Scientist: The target is a SUKH-3 domain-containing protein from Micromonosporaceae.

Target sequence: MDAVPEDLVGLLSSAGWAPGRRIDVLPVSEQLTAAGFEVSGAAAEFLSQYAFLSFRHEPSILLDGQRSYCWTRFDPGAVATTRDARIARRCAEIAGTSLCPVGTDGFHLTLYISPGAAFFAGKDASVFRYAPSLTALLRAMRDGVRPELIGEWMIGA

Starting minibinder: MSLFDRIFSLIKEPVRPFVKKYRKRKKIKGFNYEVNEAVDAYIWYLFYKIGKKLAPGLTEKEMMDLYIKNRDAIADFKEELAREAR

Co-folded model of the target and the binder:
Amino acid sequence: MDAVPEDLVGLLSSAGWAPGRRIDVLPVSEQLTAAGFEVSGAAAEFLSQYAFLSFRHEPSILLDGQRSYCWTRFDPGAVATTRDARIARRCAEIAGTSLCPVGTDGFHLTLYISPGAAFFAGKDASVFRYAPSLTALLRAMRDGVRPELIGEWMIGA
Amino acid sequence: MSLFDRIFSLIKEPVRPFVKKYRKRKKIKGFNYEVNEAVDAYIWYLFYKIGKKLAPGLTEKEMMDLYIKNRDAIADFKEELAREAR
């Protein structure tokens, strides 16, 4: 992963990130492997710096006049259930690359990283291309840019 | 009956007519990603609103944790809605 651009330091620092942050990824890698996922070098590198961070970002959800923030949390264990593995396999087929779950965006999207360090998202029966890099992902989240739908199937199939 | 189950039982009733109205307004057949996203937003809105009434001492983070812990039940309900839309 490249150095964090200055415009993103505030967002990441508010979540507990600092330059040089490293965590032991073995426990989370074992959890992912036990759930049937392959932890690529890109996944391991990303998780070693960013796992277990959480932060608020745009877009805000405005329902019935109530303002709420969109939360992202990079906790791959929270998205490594049997249902998640089934969905991830379908997402990988559509995306054309293997995918490792790395967390959630807005409670509803599972975030994935590819071996090429690109980010995708999925939920239920939809797959999205989110960003080609972590920097682009964080900027999209900050600026409320929606991920691009790249495929869907029938929910429950 | 868990707190999640109490809240969720109250959500299911208003969500069905919401889905029907949303699909009619948007001229969507079935249960595509746009309907699914709108349903997610509405379920979370109702979950938070009802949950704060039933358990006013819970913080937003505790409500979020409860919601995420039970995401499979929410997914099961959405699968039911999708079958009903066929």

All structures and binding outcomes here are predicted, not measured.

What does p.Phe31Glu/p.Glu37Ile/p.Ala75Ser do to the binder?

Colleague: The modelled interaction gets far weaker. Originally, binder Phe31 rests on target Ile155, Glu37 pairs with target Arg146, and Ala75 touches target Arg83. The mutant cannot be placed reliably, so no single loss can be blamed.

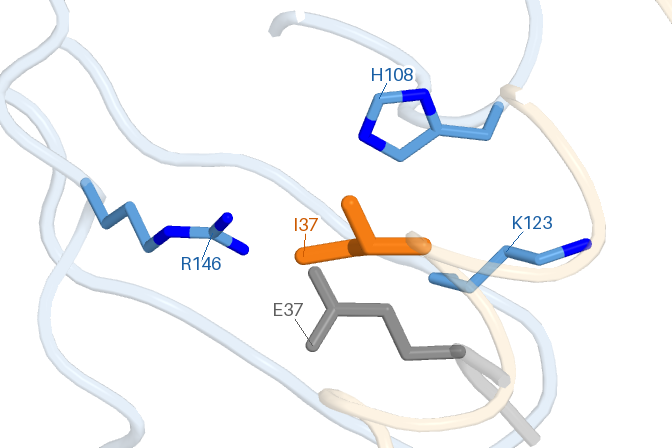
The p.Glu37Ile site near target His108, Lys123 and Arg146, with the old side chain gray, the new orange and target residues blue. Each close-up shows one of several predicted models, with close polar atoms joined by dashes; a bond that most other predictions lack is treated as absent in the text.

Scientist: What about p.Asn32Gln/p.Lys78Leu/p.Arg86Ser, again from the start?

Colleague: It is a far poorer predicted binder, with no dependable binding arrangement. Leucine cannot reproduce binder Lys78's salt bridge to target Asp124, and serine may be too short to replace Arg86 against target Met154 and Ile155.

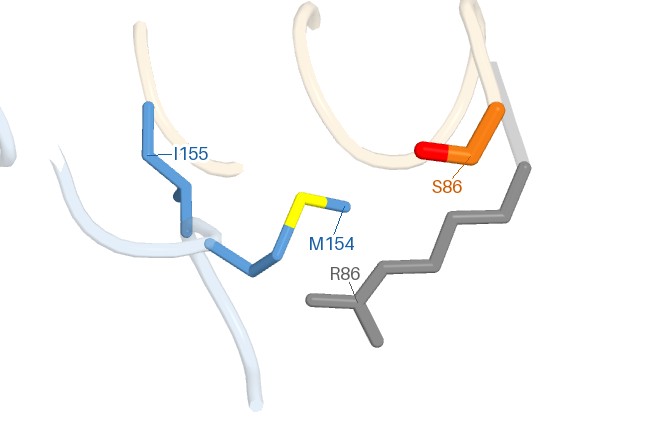
The p.Arg86Ser site beside target Met154 and Ile155.

Scientist: And p.Glu37Gln/p.Tyr48Leu/p.Ala75Asn?

Colleague: The modelled interaction weakens. Binder Leu48 meets target Tyr69 and Asn75 hydrogen-bonds to target His108, but Gln37 gives up the salt bridge. The binder also shifts, taking its Phe31 off target Ile155 and its Tyr33 off target Leu149, which may outweigh the gains.

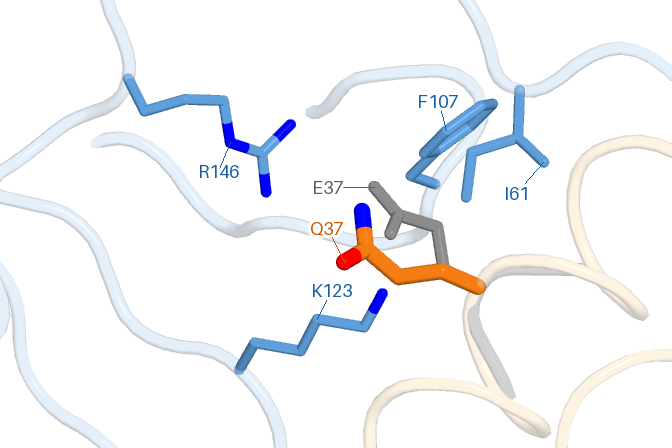
The p.Glu37Gln site near target Phe107, Lys123 and Arg146, with the old binder overlaid on the new pose.

Scientist: How does p.Glu37Asp/p.Lys49Phe/p.Arg86Gln fare?

Colleague: Predicted binding is about unchanged, so the start remains the current lead. Binder Asp37 keeps its charge and pairs with target Lys123 and Arg146, while position 49 makes no lasting contact. Binder Gln86 only grazes target Met154, suggesting the arginine is dispensable.

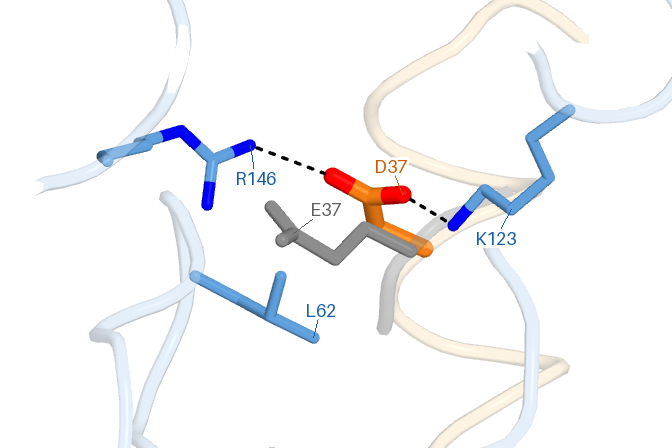
The p.Glu37Asp site with target Leu62, Lys123 and Arg146.

Scientist: What comes of p.Asn36Ser/p.Tyr45His/p.Ala75Tyr?

Colleague: A poorer predicted binder. Binder Tyr75 spreads over target Arg83, Ile87 and Asp124, but His45 loses tyrosine's hold on target Leu63 and Asp64. Binder positions 36 and 79 also leave target Ile155, so reduced packing on both loops may be the cost.

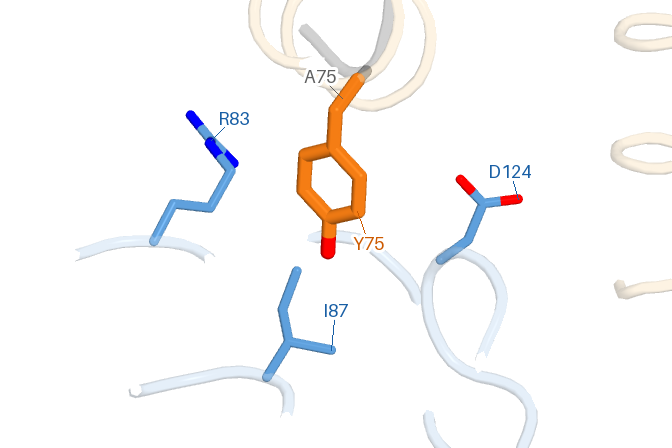
The p.Ala75Tyr site with target Arg83, Ile87 and Asp124.

Scientist: And p.Asn36Gln/p.Asp76Lys/p.Glu79Gln?

Colleague: The modelled interaction gets much weaker, and no trustworthy complex emerges. Binder Asp76 and Glu79 originally both pair with target Arg83. Removing two acids and putting a positive charge near that arginine is a plausible cause, though binder Asn36, a partner of target Asp124, changes too.

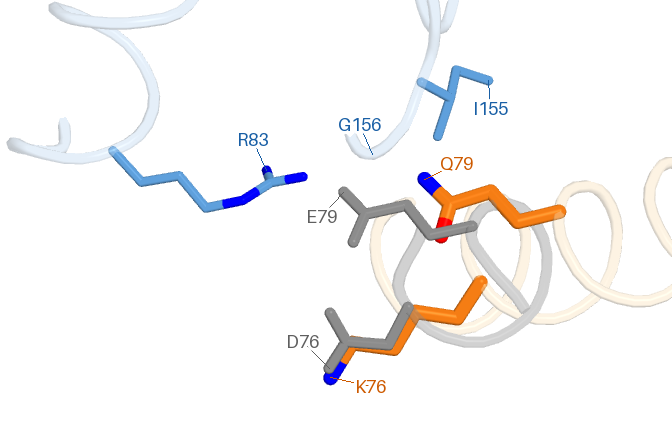
The p.Glu79Gln/p.Asp76Lys sites near target Arg83, Ile155 and Gly156.

Scientist: What happens with p.Tyr33Arg/p.Tyr45His/p.Asp76Asn?

Colleague: Predicted binding is weaker. Binder Arg33 trades a backbone hydrogen bond to target Glu152 for a salt bridge. Meanwhile, binder His45 loses target Asp64, Asn76 loses target Arg83, and binder Glu79 and Ala82 slip off target Ile155. The new charge pair apparently cannot compensate.

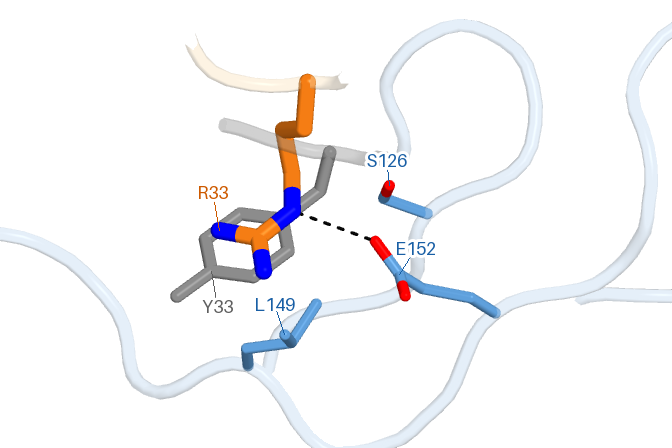
The p.Tyr33Arg site with target Ser126, Leu149 and Glu152.

Scientist: How about p.Glu37Tyr/p.Leu58Gly/p.Arg71Lys?

Colleague: This is a much poorer predicted binder. Binder Tyr37 replaces a salt bridge with packing, Lys71 keeps target Asp84 but loses the hydrogen bond to target Thr110, and binder Tyr67 leaves target His108. Binder Gly58 has no stable target contact, although glycine could loosen its loop.

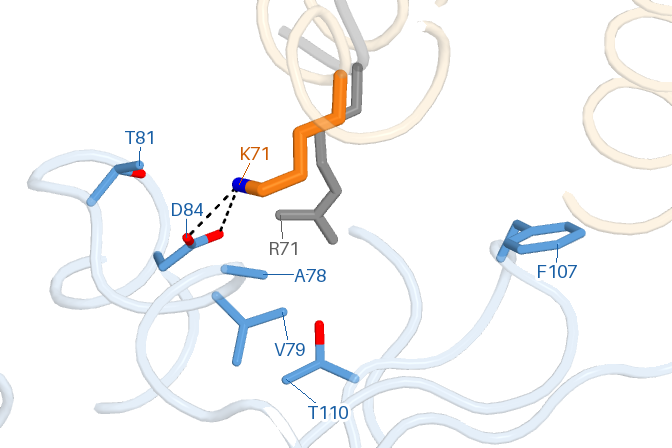
The p.Arg71Lys site near target Asp84, Phe107 and Thr110.

Scientist: What does p.Val19Ala/p.Met64His/p.Tyr67Gln do?

Colleague: The modelled interaction gets stronger, making this the current lead. Binder His64 lies against target Trp71, as methionine does, and adds a hydrogen bond to its backbone. A polar ring may suit that spot by doing both jobs. Binder Gln67 keeps a hydrogen bond to target His108, and Ala19 has no persistent contact. No mutation is isolated, so the credit belongs to the set.

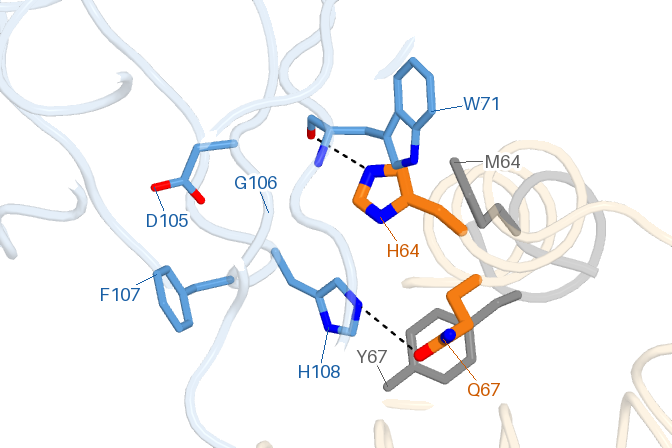
The p.Met64His/p.Tyr67Gln sites with target Trp71, Phe107 and His108.

Scientist: On that design, what about p.Tyr33Met/p.Tyr42His/p.Ile68Asp?

Colleague: Predicted binding becomes far weaker. Binder Met33 still touches target Phe128 and Leu149 but lacks the backbone hydrogen bond to target Glu152, and His42 comes off target Leu63. Binder Asp68 hydrogen-bonds to target Thr104, yet putting a charge where isoleucine packs may be costly.

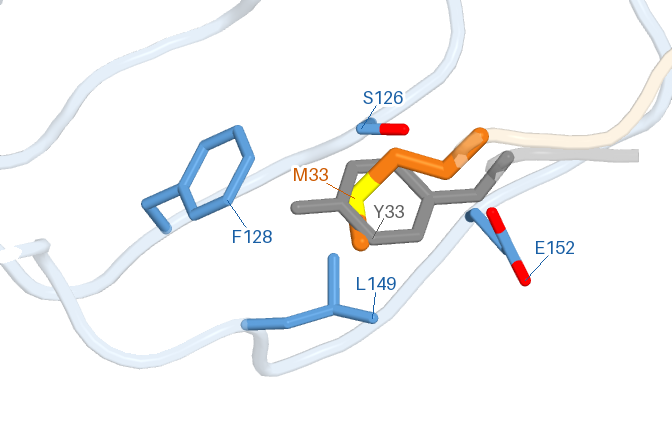
The p.Tyr33Met site with target Ser126, Phe128, Leu149 and Glu152.

Scientist: And p.Glu37Arg/p.Lys61Glu/p.Ile68Trp?

Colleague: It makes a far poorer predicted binder. Binder Arg37 loses the bridges to target Lys123 and Arg146, while Glu61 gains one to target Arg73. Binder Trp68 reaches target Ala78, Val79 and His108, but its bulk may disturb nearby binder Arg71, which loses its bond to target Thr110.

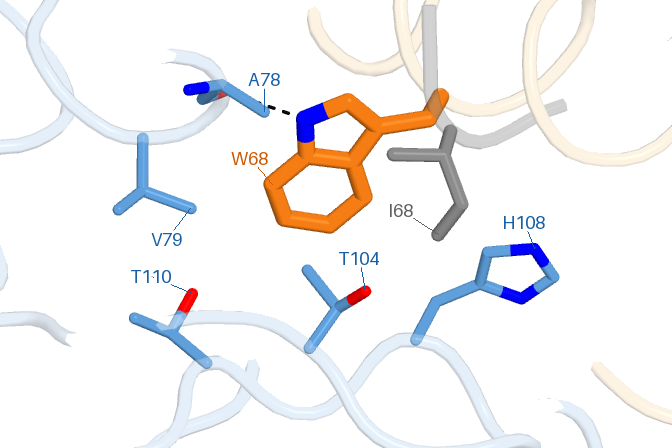
The p.Ile68Trp site among target Ala78, Val79, Thr104 and His108.

Scientist: What is the result of p.Tyr45His/p.Lys61Glu/p.Arg71Lys?

Colleague: The modelled interaction holds roughly steady, and the current lead stays. Binder Glu61 turns repulsion from target Arg73 into a salt bridge, His45 moves to target Gln66, and Lys71 again loses target Thr110. Gains and losses may cancel, which cautions against blaming this lysine alone for the earlier drop.

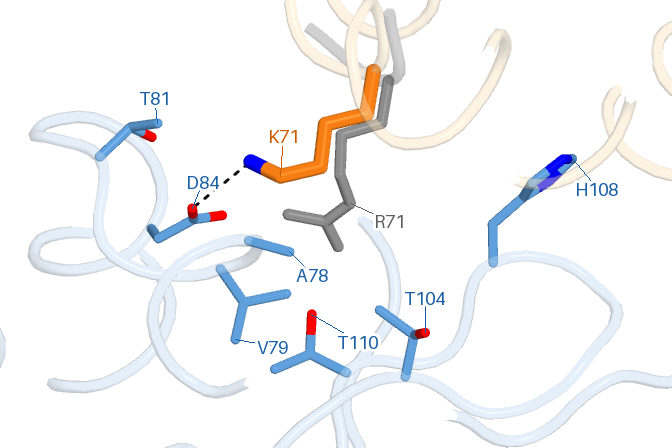
The p.Arg71Lys site near target Val79, Asp84 and Thr110.

Scientist: How does p.Glu37Lys/p.Ala41Leu/p.Tyr45Phe compare?

Colleague: It is a comparable predicted binder and is not kept. Binder Leu41 only brushes target Leu63, and Phe45 moves to target Gln66. Binder Lys37 loses two salt bridges and sits near the positive target Arg146. New contacts between binder His64 and target His108 may offset that.

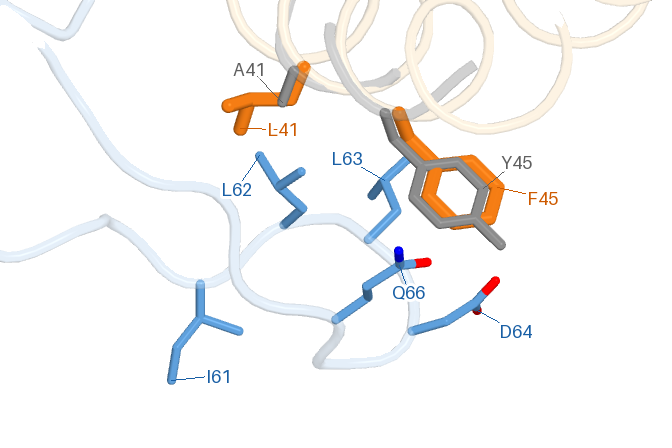
The p.Tyr45Phe/p.Ala41Leu sites near target Leu62, Leu63, Asp64 and Gln66.

Scientist: And p.Asn36Thr/p.Glu37Lys/p.Gln67Tyr?

Colleague: This is a better predicted binder and becomes the current lead. The mutated residues do not explain it: binder Thr36 and Tyr67 keep their packing but lose hydrogen bonds to target Asp124 and His108, and Lys37 again faces target Arg146. The benefit may lie elsewhere, as binder Phe31 gains a backbone-to-backbone hydrogen bond with target Ile155, Asn32 meets target Met154, and Tyr45 regains target Leu63.

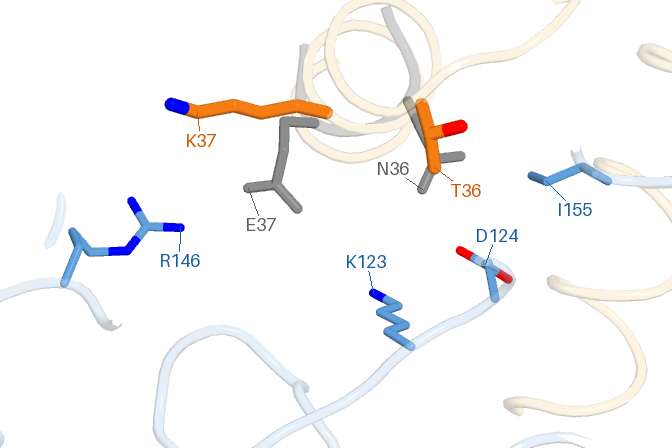
The p.Asn36Thr/p.Glu37Lys sites with target Lys123, Asp124, Arg146 and Ile155.

Scientist: From there, what does p.Asn32Ser/p.Lys49Arg/p.His64Lys do?

Colleague: The modelled interaction weakens sharply, leaving the binder's placement uncertain. In the current lead, His64 touches target Trp71 and hydrogen-bonds to target His108 and the Tyr69 backbone, which flexible lysine probably cannot mimic. Binder Asn32's contact with target Met154 and Lys49's bridge to target Asp64 are also at stake.

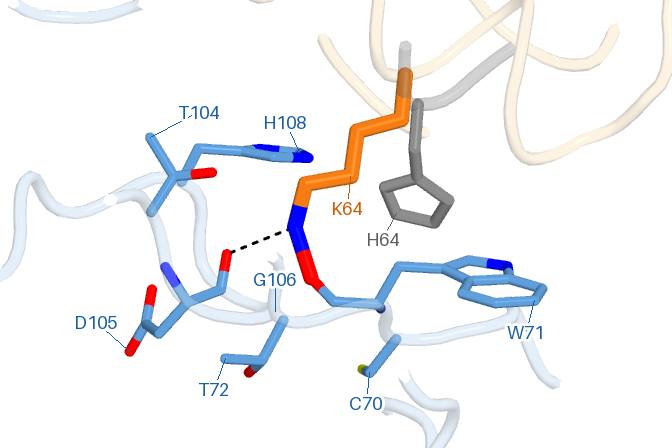
The p.His64Lys site near target Trp71, Thr104 and His108.

Scientist: What about p.Trp44Tyr/p.Lys61Leu/p.Ile68Leu?

Colleague: Predicted binding is much weaker. Binder Tyr44 and Leu61 retain target His108 and Trp71 respectively, while Leu68 keeps target Thr104 but loses His108. Elsewhere, binder Tyr48 leaves target Leu62 and Ser68, and Lys49 loses its bridge to target Asp64, suggesting that changes in shape spread across the interface.

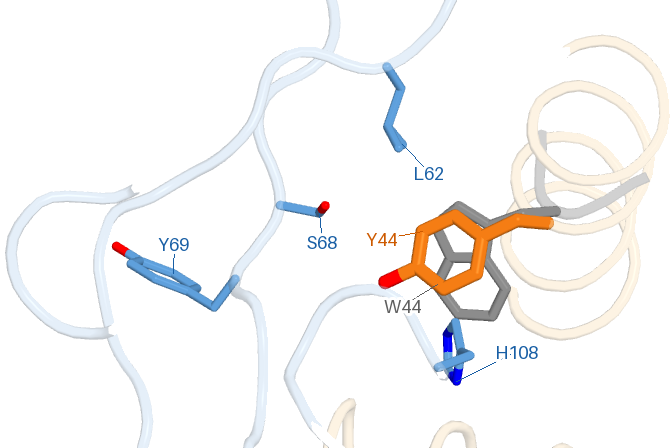
The p.Trp44Tyr site with target Leu62, Ser68, Tyr69 and His108.

Scientist: How does the trial of p.Thr36Ile/p.Ala41Ile/p.Asp72Phe go?

Colleague: The modelled interaction is about as strong, so the current lead stands. Binder Ile36 stays on target Ile155, Ile41 settles against target Leu63, and Phe72 exchanges a salt bridge for packing on target Arg83, Asp84 and Ile87. Lost hydrogen bonds from binder Phe31 and Arg71 may balance the added contact.

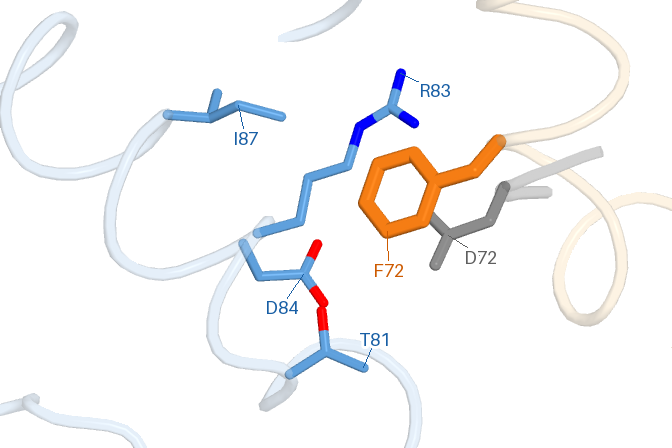
The p.Asp72Phe site near target Arg83, Asp84 and Ile87.

Scientist: And p.Phe31Ser/p.Tyr33Met/p.Thr36Lys?

Colleague: That gives a poorer predicted binder. Binder Lys36 pairs with target Glu152, but both it and Ser31 abandon target Ile155, and Met33 keeps only target Leu149. One salt bridge seems a poor exchange for that hydrophobic packing.

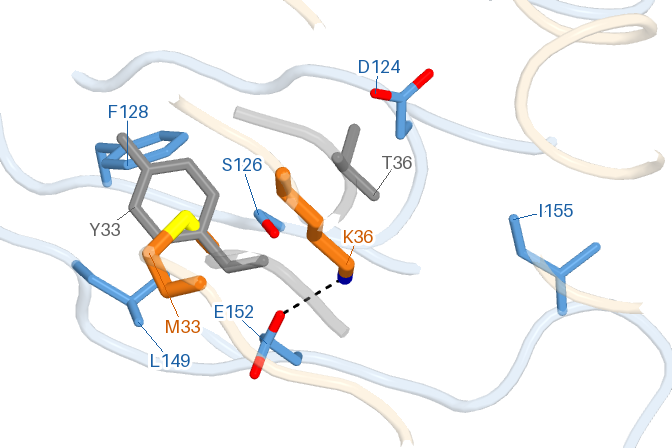
The p.Tyr33Met/p.Thr36Lys sites with target Phe128, Leu149, Glu152 and Ile155.

Scientist: Which design is best overall?

Colleague: The one carrying p.Val19Ala/p.Asn36Thr/p.Glu37Lys/p.Met64His, with binder position 67 back to tyrosine. It is a far better predicted binder than the start, with a confidently modelled interface.

Final sequence: MSLFDRIFSLIKEPVRPFAKKYRKRKKIKGFNYEVTKAVDAYIWYLFYKIGKKLAPGLTEKEMHDLYIKNRDAIADFKEELAREAR

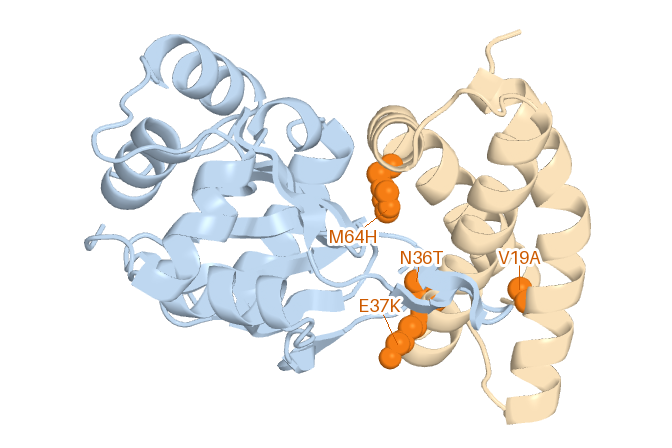
The whole final complex, with the target pale blue, the binder pale orange and side chains that differ from the start as orange spheres.

Scientist: What does this target want from a binder?

Colleague: Mutations come in groups here, so each preference is an inference. The predictions favor aromatics at binder positions 31 and 33, covering target Ile155, Phe128 and Leu149 alongside backbone hydrogen bonds, with binder Thr36 adding packing. Around target Trp71, Thr104 and His108, they favor a hydrogen-bonding ring at binder position 64 and isoleucine at 68. Binder tyrosines 42, 45 and 48 cover target Leu62 and Leu63.

They also favor binder acids at 76 and 79 and a small Ala75 beside target Arg83, with positive side chains at binder positions 49, 71 and 78 facing target Asp64, Asp84 and Asp124 respectively. Not every salt bridge appears necessary, since binder position 37 tolerates lysine and 72 phenylalanine.

The predictions argue against removing the binder's aromatics at 31 and 33, replacing its Ile68 or Ala75, or losing its acid at 76. Every trial that does so weakens the modelled interaction, even when new contacts appear.